# Tuning a nanobody against a PqqD family protein, one mutation at a time

The target is a PqqD family protein, shown here as a stretch that may be one domain of a longer chain. PqqD proteins are best known for their part in making the redox cofactor PQQ.

Target sequence: MFMGYDIISKKPLKSPNLKIIDHIGTFYGTVNGEKLWEVDKVAWEILKMCDGEKTVDQIIWGVSKKFQIDMEEIKPIVLAVVDELKRIDFVDLLD

The binder is a nanobody, a single antibody domain that usually grips its target with three loops, CDR1, CDR2 and CDR3. Residues are numbered sequentially along the chain shown, not by an antibody scheme.

Starting nanobody: QVQLVETGGGLVQPGGSLKLSCAASGSISSTMILGWYRQAPGKQRELVATMLGSISPISEDSVKGRFTISRDNAKNTVYLQMNSLKPEDTAVYYCNARYVLGDGSDYWGQGTQVTVSS

Modelled complex:
């Protein structure tokens, strides 16, 4: 199933259970305390925009501007990262 | 499961150029961080360059301006173009892959030797 259409209008919200740990410039995230996920700088910037108010489309725009990358190039990456954040329970997707 | 195979290493004179290739197989996604590392004898492995998908190539300061990472998504291959090679670039070069959200699993190739000598 192509997932791009399903989430572009959704509003990702960081889980209240999400904890971020900064180990000397390397960010790690966890929602259960047992599994740590290393969060790359691109994923971190996306997570910071997951406020429950911005749509994924608006996040794509924000990432495009932040990294000075064409929206066409960054869009599939942002979509894939948001989907993964949902899969590991770092975010919920709101309507 | 991702399998990585490096090619393109060899002996080259100072000032010369080499292009390393890393062919990837298995499940590849656009959210993989692809990187080149190198390890000289007696030294710790060090990051040389990284790339996320087709964007954001980043080279470390010691090779900035001389080495460029790139990717061909159709071939599932990442490259390291090395120009203006110096003897201190002599090392085994390793390809690495990991996801933007890492679960502790990294994928490494077997390495390819680059020797810069007269």
């Amino acid at each position: 199933m192509f997932m791009g259409y399903d989430i572009i209008s959704k509003k990702p919200l960081k889980s209240p259970n999400l904890k971020i740990i900064d180990h000397i410039g390397t960010f790690y995230g966890t929602v259960n305390g047992e599994k740590l996920w290393e969060v790359d700088k691109v994923a971190w910037e996306i997570l910071k925009m997951c406020d429950g108010e911005k749509t994924v489309d608006q996040i794509i725009w924000g990432v495009s501007k932040k990294f000075q990358i064409d929206m066409e190039e960054i869009k599939p990456i942002v979509l894939a990262v948001v989907d993964e954040l949902k899969r590991i329970d770092f975010v919920d997707l709101l309507d | 499961q991702v399998q990585l195979v490096e090619t393109g290493g060899g002996l080259v004179q100072p000032g010369g150029s080499l292009k390393l290739s890393c062919a990837a197989s298995g499940s590849i996604s656009s959210t993989m961080i692809l990187g080149w590392y190198r390890q000289a004898p007696g030294k710790q492995r060090e990051l040389v360059a990284t790339m996320l998908g087709s964007i954001s190539p980043i080279s470390e300061d010691s090779v900035k301006g001389r080495f460029t990472i790139s990717r061909d998504n159709a071939k599932n291959t990442v490259y390291l173009q090395m120009n203006s090679l110096k003897p201190e670039d002599t090392a085994v070069y390793y390809c690495n892959a990991r996801y933007v959200l890492g679960d502790g699993s990294d994928y490494w190739g077997q390495g390819t030797q680059v020797t810069v000598s007269s």

How does the starting design sit? The model cannot say with any confidence, so its contacts are unknown. Each variant below carries one mutation, made on the running best at that moment and compared with it. Nothing here was made or tested in a lab: structures and outcomes alike are computed, and whether any of these designs really binds is unknown.

## Gly53 to Tyr

Gly53 sits in CDR2 and has no side chain. With the starting design's placement unsettled, its contacts are unclear. Tyrosine adds a large aromatic ring with a hydroxyl.

If the binder is given Tyr53, it will likely bind the target worse, so the start remains the running best. The new residue's placement is uncertain too, and no contact explains the result. Perhaps the loop has little room for such a big side chain.

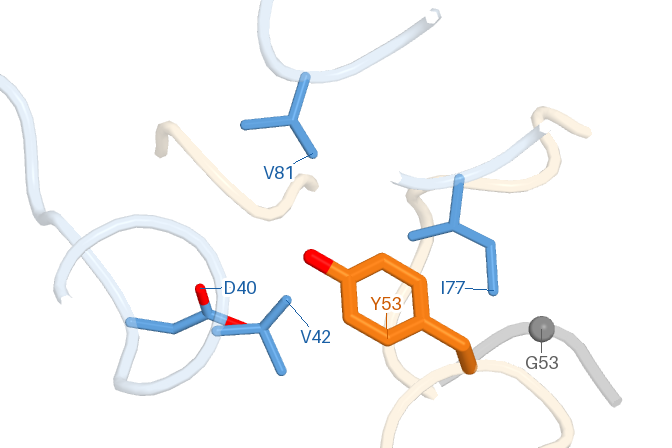
Close-up of Gly53 to Tyr, with the old residue in gray, the new one in orange and target residues Asp40, Val42, Ile77 and Val81 in blue. The close-ups each come from a single predicted structure, whose polar contacts are dashed; a bond that most other predictions lack is treated as absent in the text.

## Ile55 to Phe

Ile55, also in CDR2, is a branched, greasy residue whose partners are equally unsettled at this stage. Phenylalanine keeps the greasy character but swaps the compact branch for a flat ring.

Predicted binding verdict, Phe55 in the binder: worsened. The mutation is dropped. The model does not place Phe55 reliably either, so the contacts offer no reason. A difference in shape and size is the plainest guess.

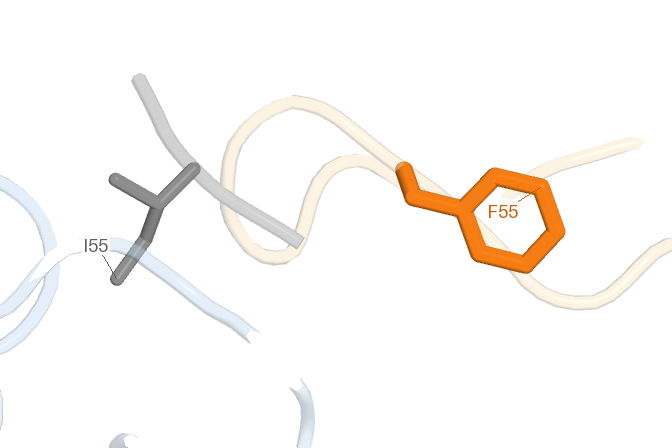
Close-up of Ile55 to Phe, with the old binder laid onto the new pose and no target residue close enough to be drawn.

## Thr31 to Ile

Thr31 lies in CDR1, a small residue with one hydroxyl, and again its contacts cannot be read. Isoleucine removes the hydroxyl and adds greasy bulk.

Per the model, binding with Ile31, relative to the running best, moves downward. Thr31 stays. With no dependable placement before or after, the cause is open; the change in both size and polarity may matter.

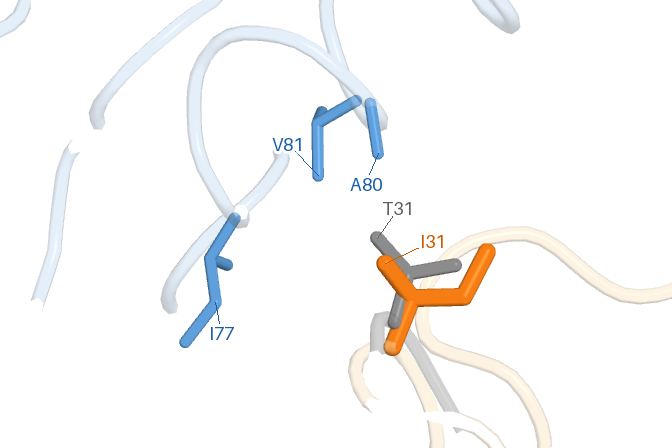
Close-up of Thr31 to Ile, with target residues Ile77, Ala80 and Val81.

## Pro57 to Glu

Pro57 is in CDR2, uncharged and rigid, with no contact that can be trusted. Glutamate brings a flexible side chain and a negative charge.

In silico, Glu57 should raise affinity for the target, and by a large margin. It becomes the running best. Glu57 now forms a salt bridge with the target's Lys41, on a helix. Proline has no charge to offer that lysine, so the attraction between opposite charges is the likely source of the gain.

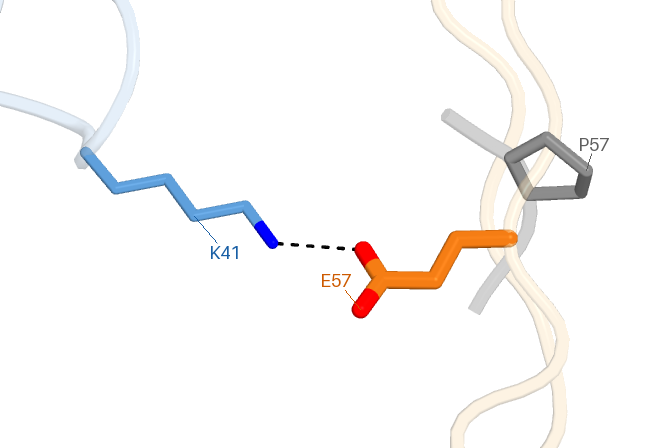
Close-up of Pro57 to Glu, with target residue Lys41.

## Ile33 to His

With Glu57 in place, Ile33 in CDR1 rests against the target's Asp40, a loop residue. Histidine is polar and can form hydrogen bonds.

If the binder is given His33, it will likely bind the target worse, so Ile33 is kept. His33 stays against Asp40 and gains a hydrogen bond to it. Yet the binder's Arg98, in CDR3, loses its salt bridge with that same aspartate. Trading a full charge pair for a hydrogen bond is probably a poor exchange.

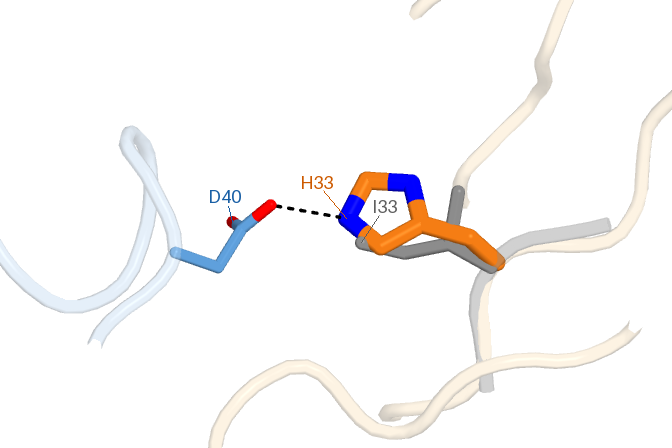
Close-up of Ile33 to His, with target residue Asp40.

## Ser54 to Ala

Ser54 in CDR2 makes only slight contact with the target's Glu73, on a helix. Alanine is about the same size but lacks the hydroxyl.

Predicted binding verdict, Ala54 in the binder: improved. The running best now carries both Glu57 and Ala54. Ala54 sits snugly against Ile69 and Glu73, while the binder's Thr31 gains contact with Val81 and its Ile55 with Val42. A small, nonpolar side chain probably suits the greasy side of this spot better than a hydroxyl does.

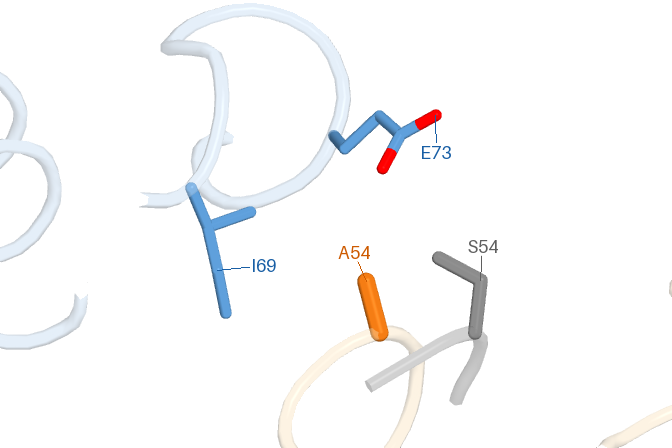
Close-up of Ser54 to Ala, with target residues Ile69 and Glu73.

## Ser105 to Thr

Ser105 is in CDR3 and has no lasting contact with the target. Threonine keeps the hydroxyl and adds a methyl group.

Per the model, binding with Thr105, relative to the running best, moves neither up nor down. The mutation is not carried forward. Thr105 finds no lasting partner either, which fits a position that seems to lie outside the interface.

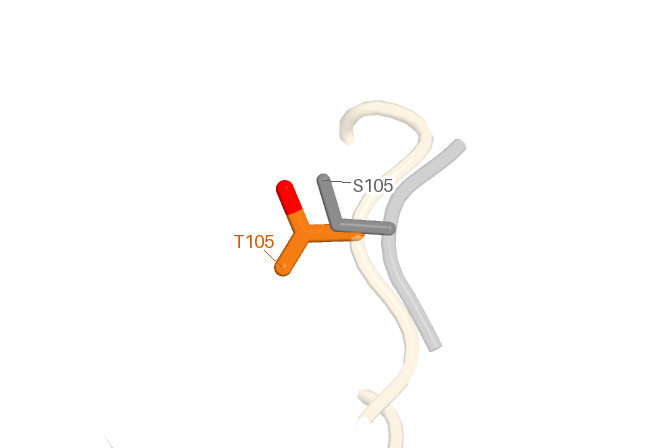
Close-up of Ser105 to Thr, with no target residue close enough to be drawn.

## Ser56 to Ala

Ser56 sits in CDR2 between Ile55 and Glu57, but has no stable contact of its own with the target. Alanine deletes its hydroxyl.

In silico, Ala56 should not alter affinity for the target, and the running best is unchanged. Ala56 makes no stable contact either. The hydroxyl apparently had no work to do at the interface.

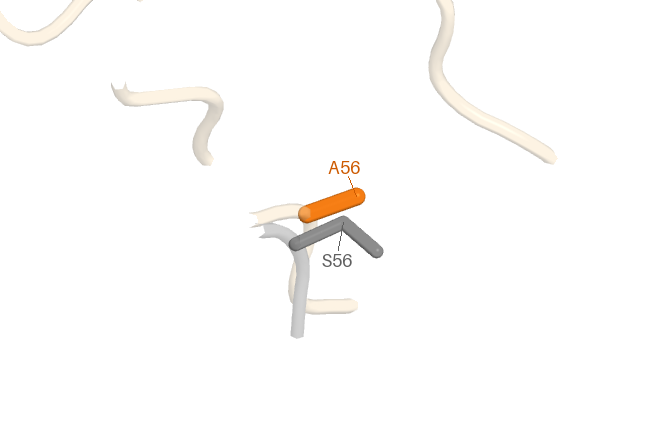
Close-up of Ser56 to Ala, with no target residue close enough to be drawn.

## Ile55 to Arg

In the running best, Ile55 is nestled among the target's Val42, Phe67, Ile69, Ile74 and Ile77. Arginine is longer and positively charged.

If the binder is given Arg55, it will likely bind the target far worse. Ile55 stays. Arg55 still touches Phe67 and Ile69, but it places its positive charge close to that of Lys41. The binder's Ala54 also loses Ile69, and its Leu101 loses Ile88. A charge is a likely misfit in such greasy surroundings, and the nearby lysine should add repulsion.

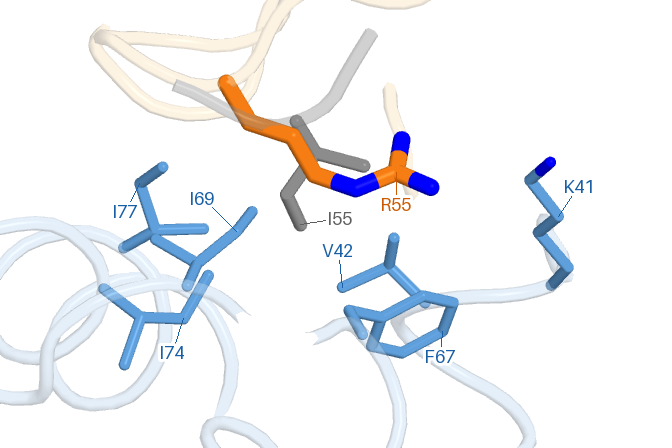
Close-up of Ile55 to Arg, with target residues Lys41, Val42, Phe67, Ile69, Ile74 and Ile77.

## Ser30 to Val

Ser30 in CDR1 grazes the target's Ala80. Valine replaces its hydroxyl with a greasy branch.

Predicted binding verdict, Val30 in the binder: steady. The running best keeps Ser30. Val30 settles against Pro76 and Ile77, but three contacts go missing elsewhere: the binder's Thr31 with Val81, Ile55 with Ile77, and Leu101 with Ile88. The local gain and the distant losses may roughly cancel.

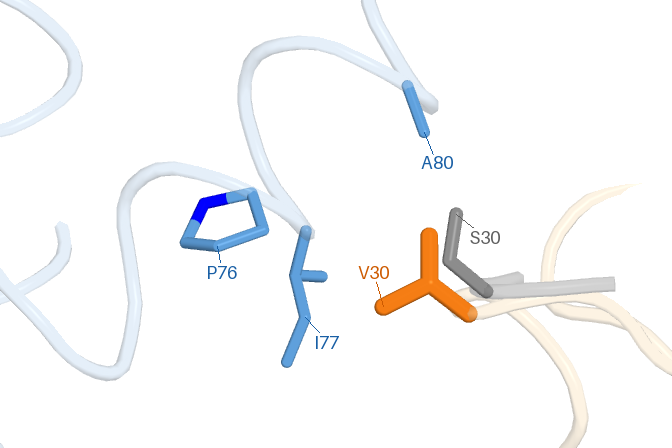
Close-up of Ser30 to Val, with target residues Pro76, Ile77 and Ala80.

## Val100 to Ile

Val100 in CDR3 pairs backbone to backbone with the target's Asp40 through a hydrogen bond, and its side chain rests on Asp40 and Ala43. Isoleucine is one carbon larger.

Per the model, binding with Ile100, relative to the running best, moves downward, so Val100 is retained. The backbone bond survives, and the side chain even adds contact with Val42 and Val81. The contacts therefore do not explain the loss; the extra carbon may simply crowd a close fit.

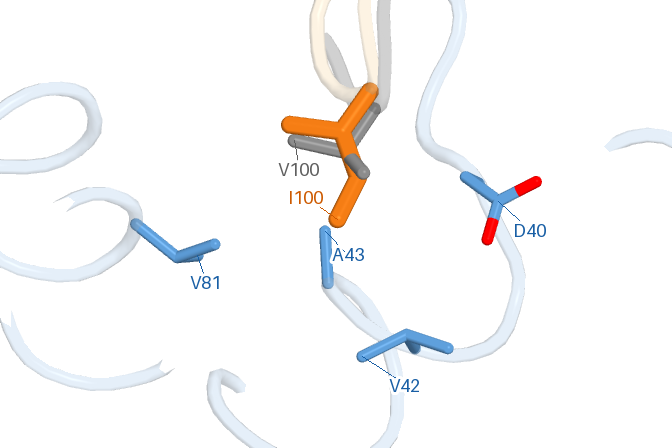
Close-up of Val100 to Ile, with target residues Asp40, Val42, Ala43 and Val81.

## Leu101 to Tyr

Leu101 in CDR3 is surrounded by the target's Val39, Ala43, Glu84, Leu85 and Ile88. Tyrosine is bulkier, aromatic and carries a hydroxyl.

In silico, Tyr101 should lower affinity for the target, and steeply. Leu101 remains. The model can no longer place this residue with confidence, so no replacement contacts can be described. The larger, partly polar ring probably does not suit a space that leucine fills.

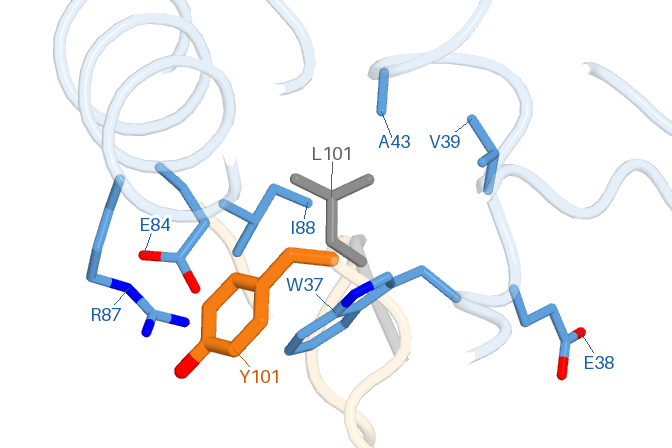
Close-up of Leu101 to Tyr, with the variant laid onto the earlier design's pose and target residues Trp37, Glu38, Val39, Ala43, Glu84, Arg87 and Ile88.

## Ala54 to Thr

Ala54, carried in the running best, lies against the target's Ile69 and Glu73. Threonine is larger and brings back a hydroxyl.

If the binder is given Thr54, it will likely bind the target worse, and Ala54 holds its place. Thr54 has just a faint touch on Glu73, and the neighboring Ile55 loses Val42 and Phe67. As with the original serine, a hydroxyl here seems less welcome than a bare methyl group, and the added size may hurt too.

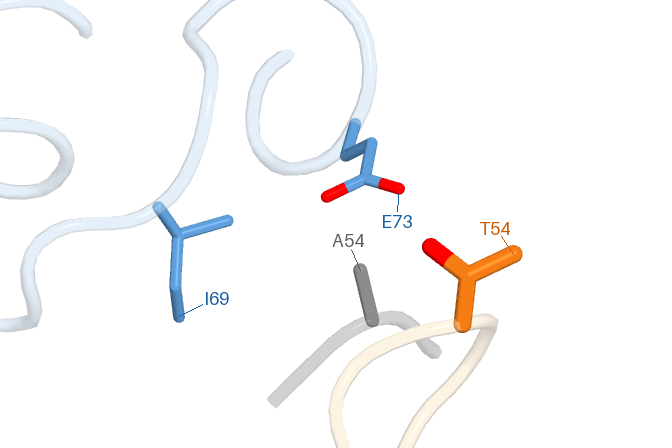
Close-up of Ala54 to Thr, with target residues Ile69 and Glu73.

## Gly53 to His

Gly53 now has a readable position, with a light brush against the target's Ile77. Histidine adds a polar ring.

Predicted binding verdict, His53 in the binder: worsened. Glycine is kept. This happens even though the His53 side chain forms a hydrogen bond to the backbone of Glu73 and lies against Ile77. The contacts alone would suggest a gain, so the cause is unclear. Like tyrosine before it, histidine may be too large here.

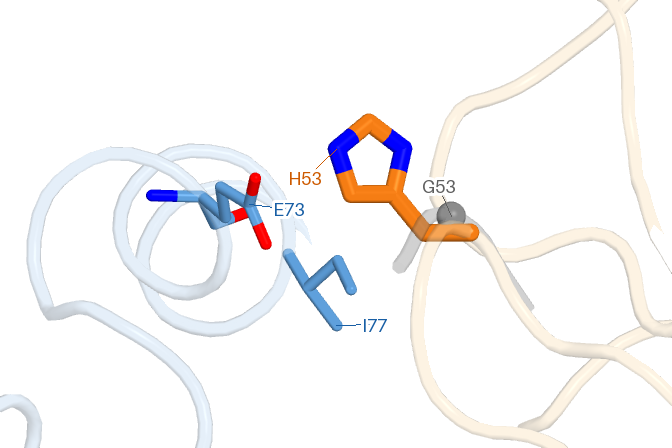
Close-up of Gly53 to His, with target residues Glu73 and Ile77.

## Leu101 to Asp

Leu101 again, with its neighbors Val39, Ala43, Glu84, Leu85 and Ile88. Aspartate is shorter and negatively charged.

Per the model, binding with Asp101, relative to the running best, moves sharply downward. Leu101 stays. Confidence in the placement is lost once more. A negative charge is a likely misfit among mostly greasy neighbors, and the target's Glu84 has the same charge.

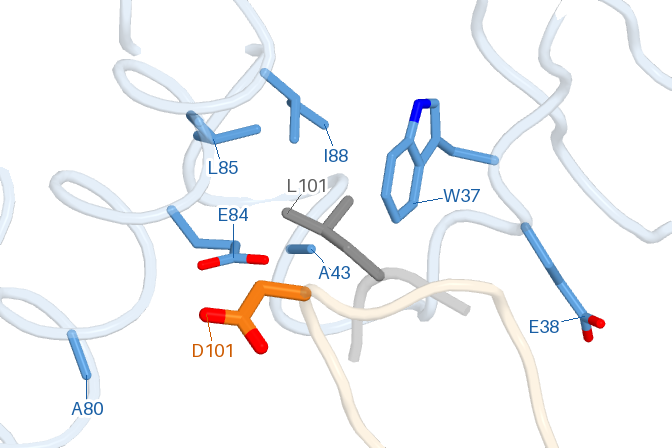
Close-up of Leu101 to Asp, with the variant laid onto the earlier design's pose and target residues Trp37, Glu38, Ala43, Ala80, Glu84, Leu85 and Ile88.

## Ser30 to Thr

Ser30, with its glancing contact to Ala80, is changed to threonine, which keeps the hydroxyl and adds a methyl group.

In silico, Thr30 should not alter affinity for the target, and Ser30 stays. Thr30 does reach Pro76, Ile77 and Ala80. As with valine, extra contact here brings no predicted benefit, perhaps because the position is marginal to binding.

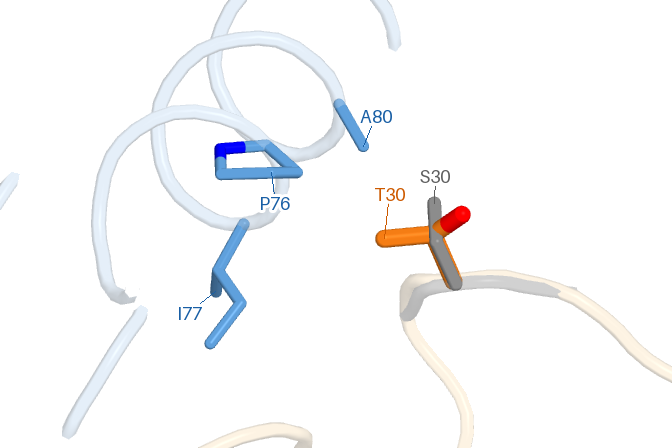
Close-up of Ser30 to Thr, with target residues Pro76, Ile77 and Ala80.

## Ile55 to Glu

Ile55 still sits among Val42, Phe67, Ile69, Ile74 and Ile77. Glutamate swaps its greasy branch for a negative charge.

If the binder is given Glu55, it will likely bind the target far worse, so Ile55 is kept. The model no longer places the residue confidently. Arginine's trouble could be blamed partly on Lys41, but glutamate has the opposite charge and fares badly too. Charge of either sign seems out of place in this greasy pocket.

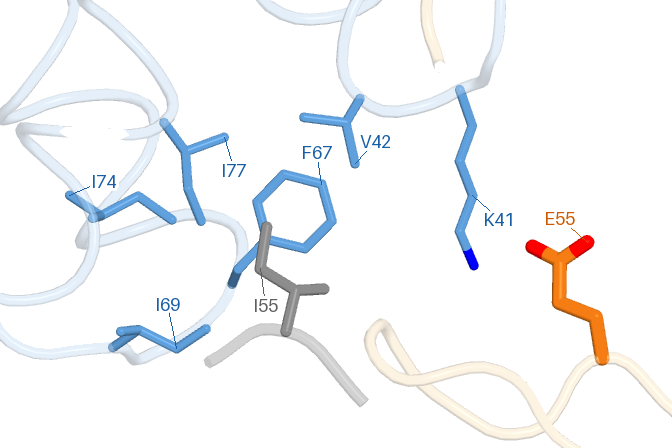
Close-up of Ile55 to Glu, with the variant laid onto the earlier design's pose and target residues Lys41, Val42, Phe67, Ile69, Ile74 and Ile77.

## Val100 to Leu

Val100 keeps its backbone hydrogen bond with Asp40 and its side-chain contact with Asp40 and Ala43. Leucine, like isoleucine, is one carbon larger, but branches differently.

Predicted binding verdict, Leu100 in the binder: much worsened. Val100 stays. The backbone bond persists and Val42 is gained, but Ala43 is lost. In CDR2, Ala54 loses Ile69, and Ile55 loses Val42 and Phe67. The larger side chain may disturb the fit of the neighboring loop.

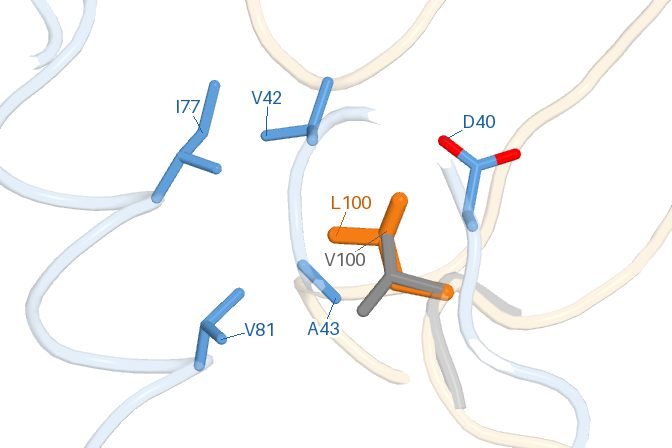
Close-up of Val100 to Leu, with target residues Asp40, Val42, Ala43, Ile77 and Val81.

## The overall best

The best design is the start with two mutations, Pro57 to Glu and Ser54 to Ala. It is predicted to bind far better than the start, and its modelled interface earns moderate confidence.

Final nanobody: QVQLVETGGGLVQPGGSLKLSCAASGSISSTMILGWYRQAPGKQRELVATMLGAISEISEDSVKGRFTISRDNAKNTVYLQMNSLKPEDTAVYYCNARYVLGDGSDYWGQGTQVTVSS

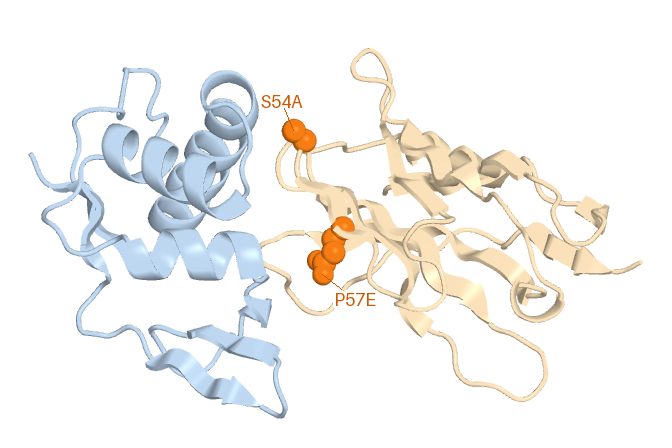
The whole final complex, with the target in pale blue, the binder in pale orange and the side chains that differ from the start as orange spheres.

## What this target wants from a binder

The predictions favor a greasy core framed by well-placed charges. The target offers two nonpolar areas. Binder residue 55 fills one, lined by Val42, Phe67, Ile69, Ile74 and Ile77, and isoleucine is favored there: both charged replacements fare far worse. Phenylalanine also does worse, though it was tried before the pose was clear. Residue 101 fills the other, beside Val39, Ala43, Leu85 and Ile88, and leucine is favored over tyrosine or aspartate.

Charge helps at the edges. Glu57 pairs with Lys41, and Arg98 pairs with Asp40. Arg98 was never varied, but the histidine variant at position 33 lost that pair and was predicted to be weaker, so a greasy residue at 33 looks safer.

Size matters in the tight spots. Position 54 favors alanine over serine or threonine, position 100 favors valine over its larger relatives, and position 53 favors glycine over tyrosine or histidine. At 53 and 100, added contacts did not bring better predicted binding, so contacts alone are a poor guide.

Positions 30, 56 and 105 tolerate the small changes tried, and offer little to gain from them. Thr31 touches Ala80 and Val81 and is best left alone, though its one replacement was judged before the pose was clear. Above all, the predictions advise against putting charge into the greasy pockets or bulk where the fit is already close.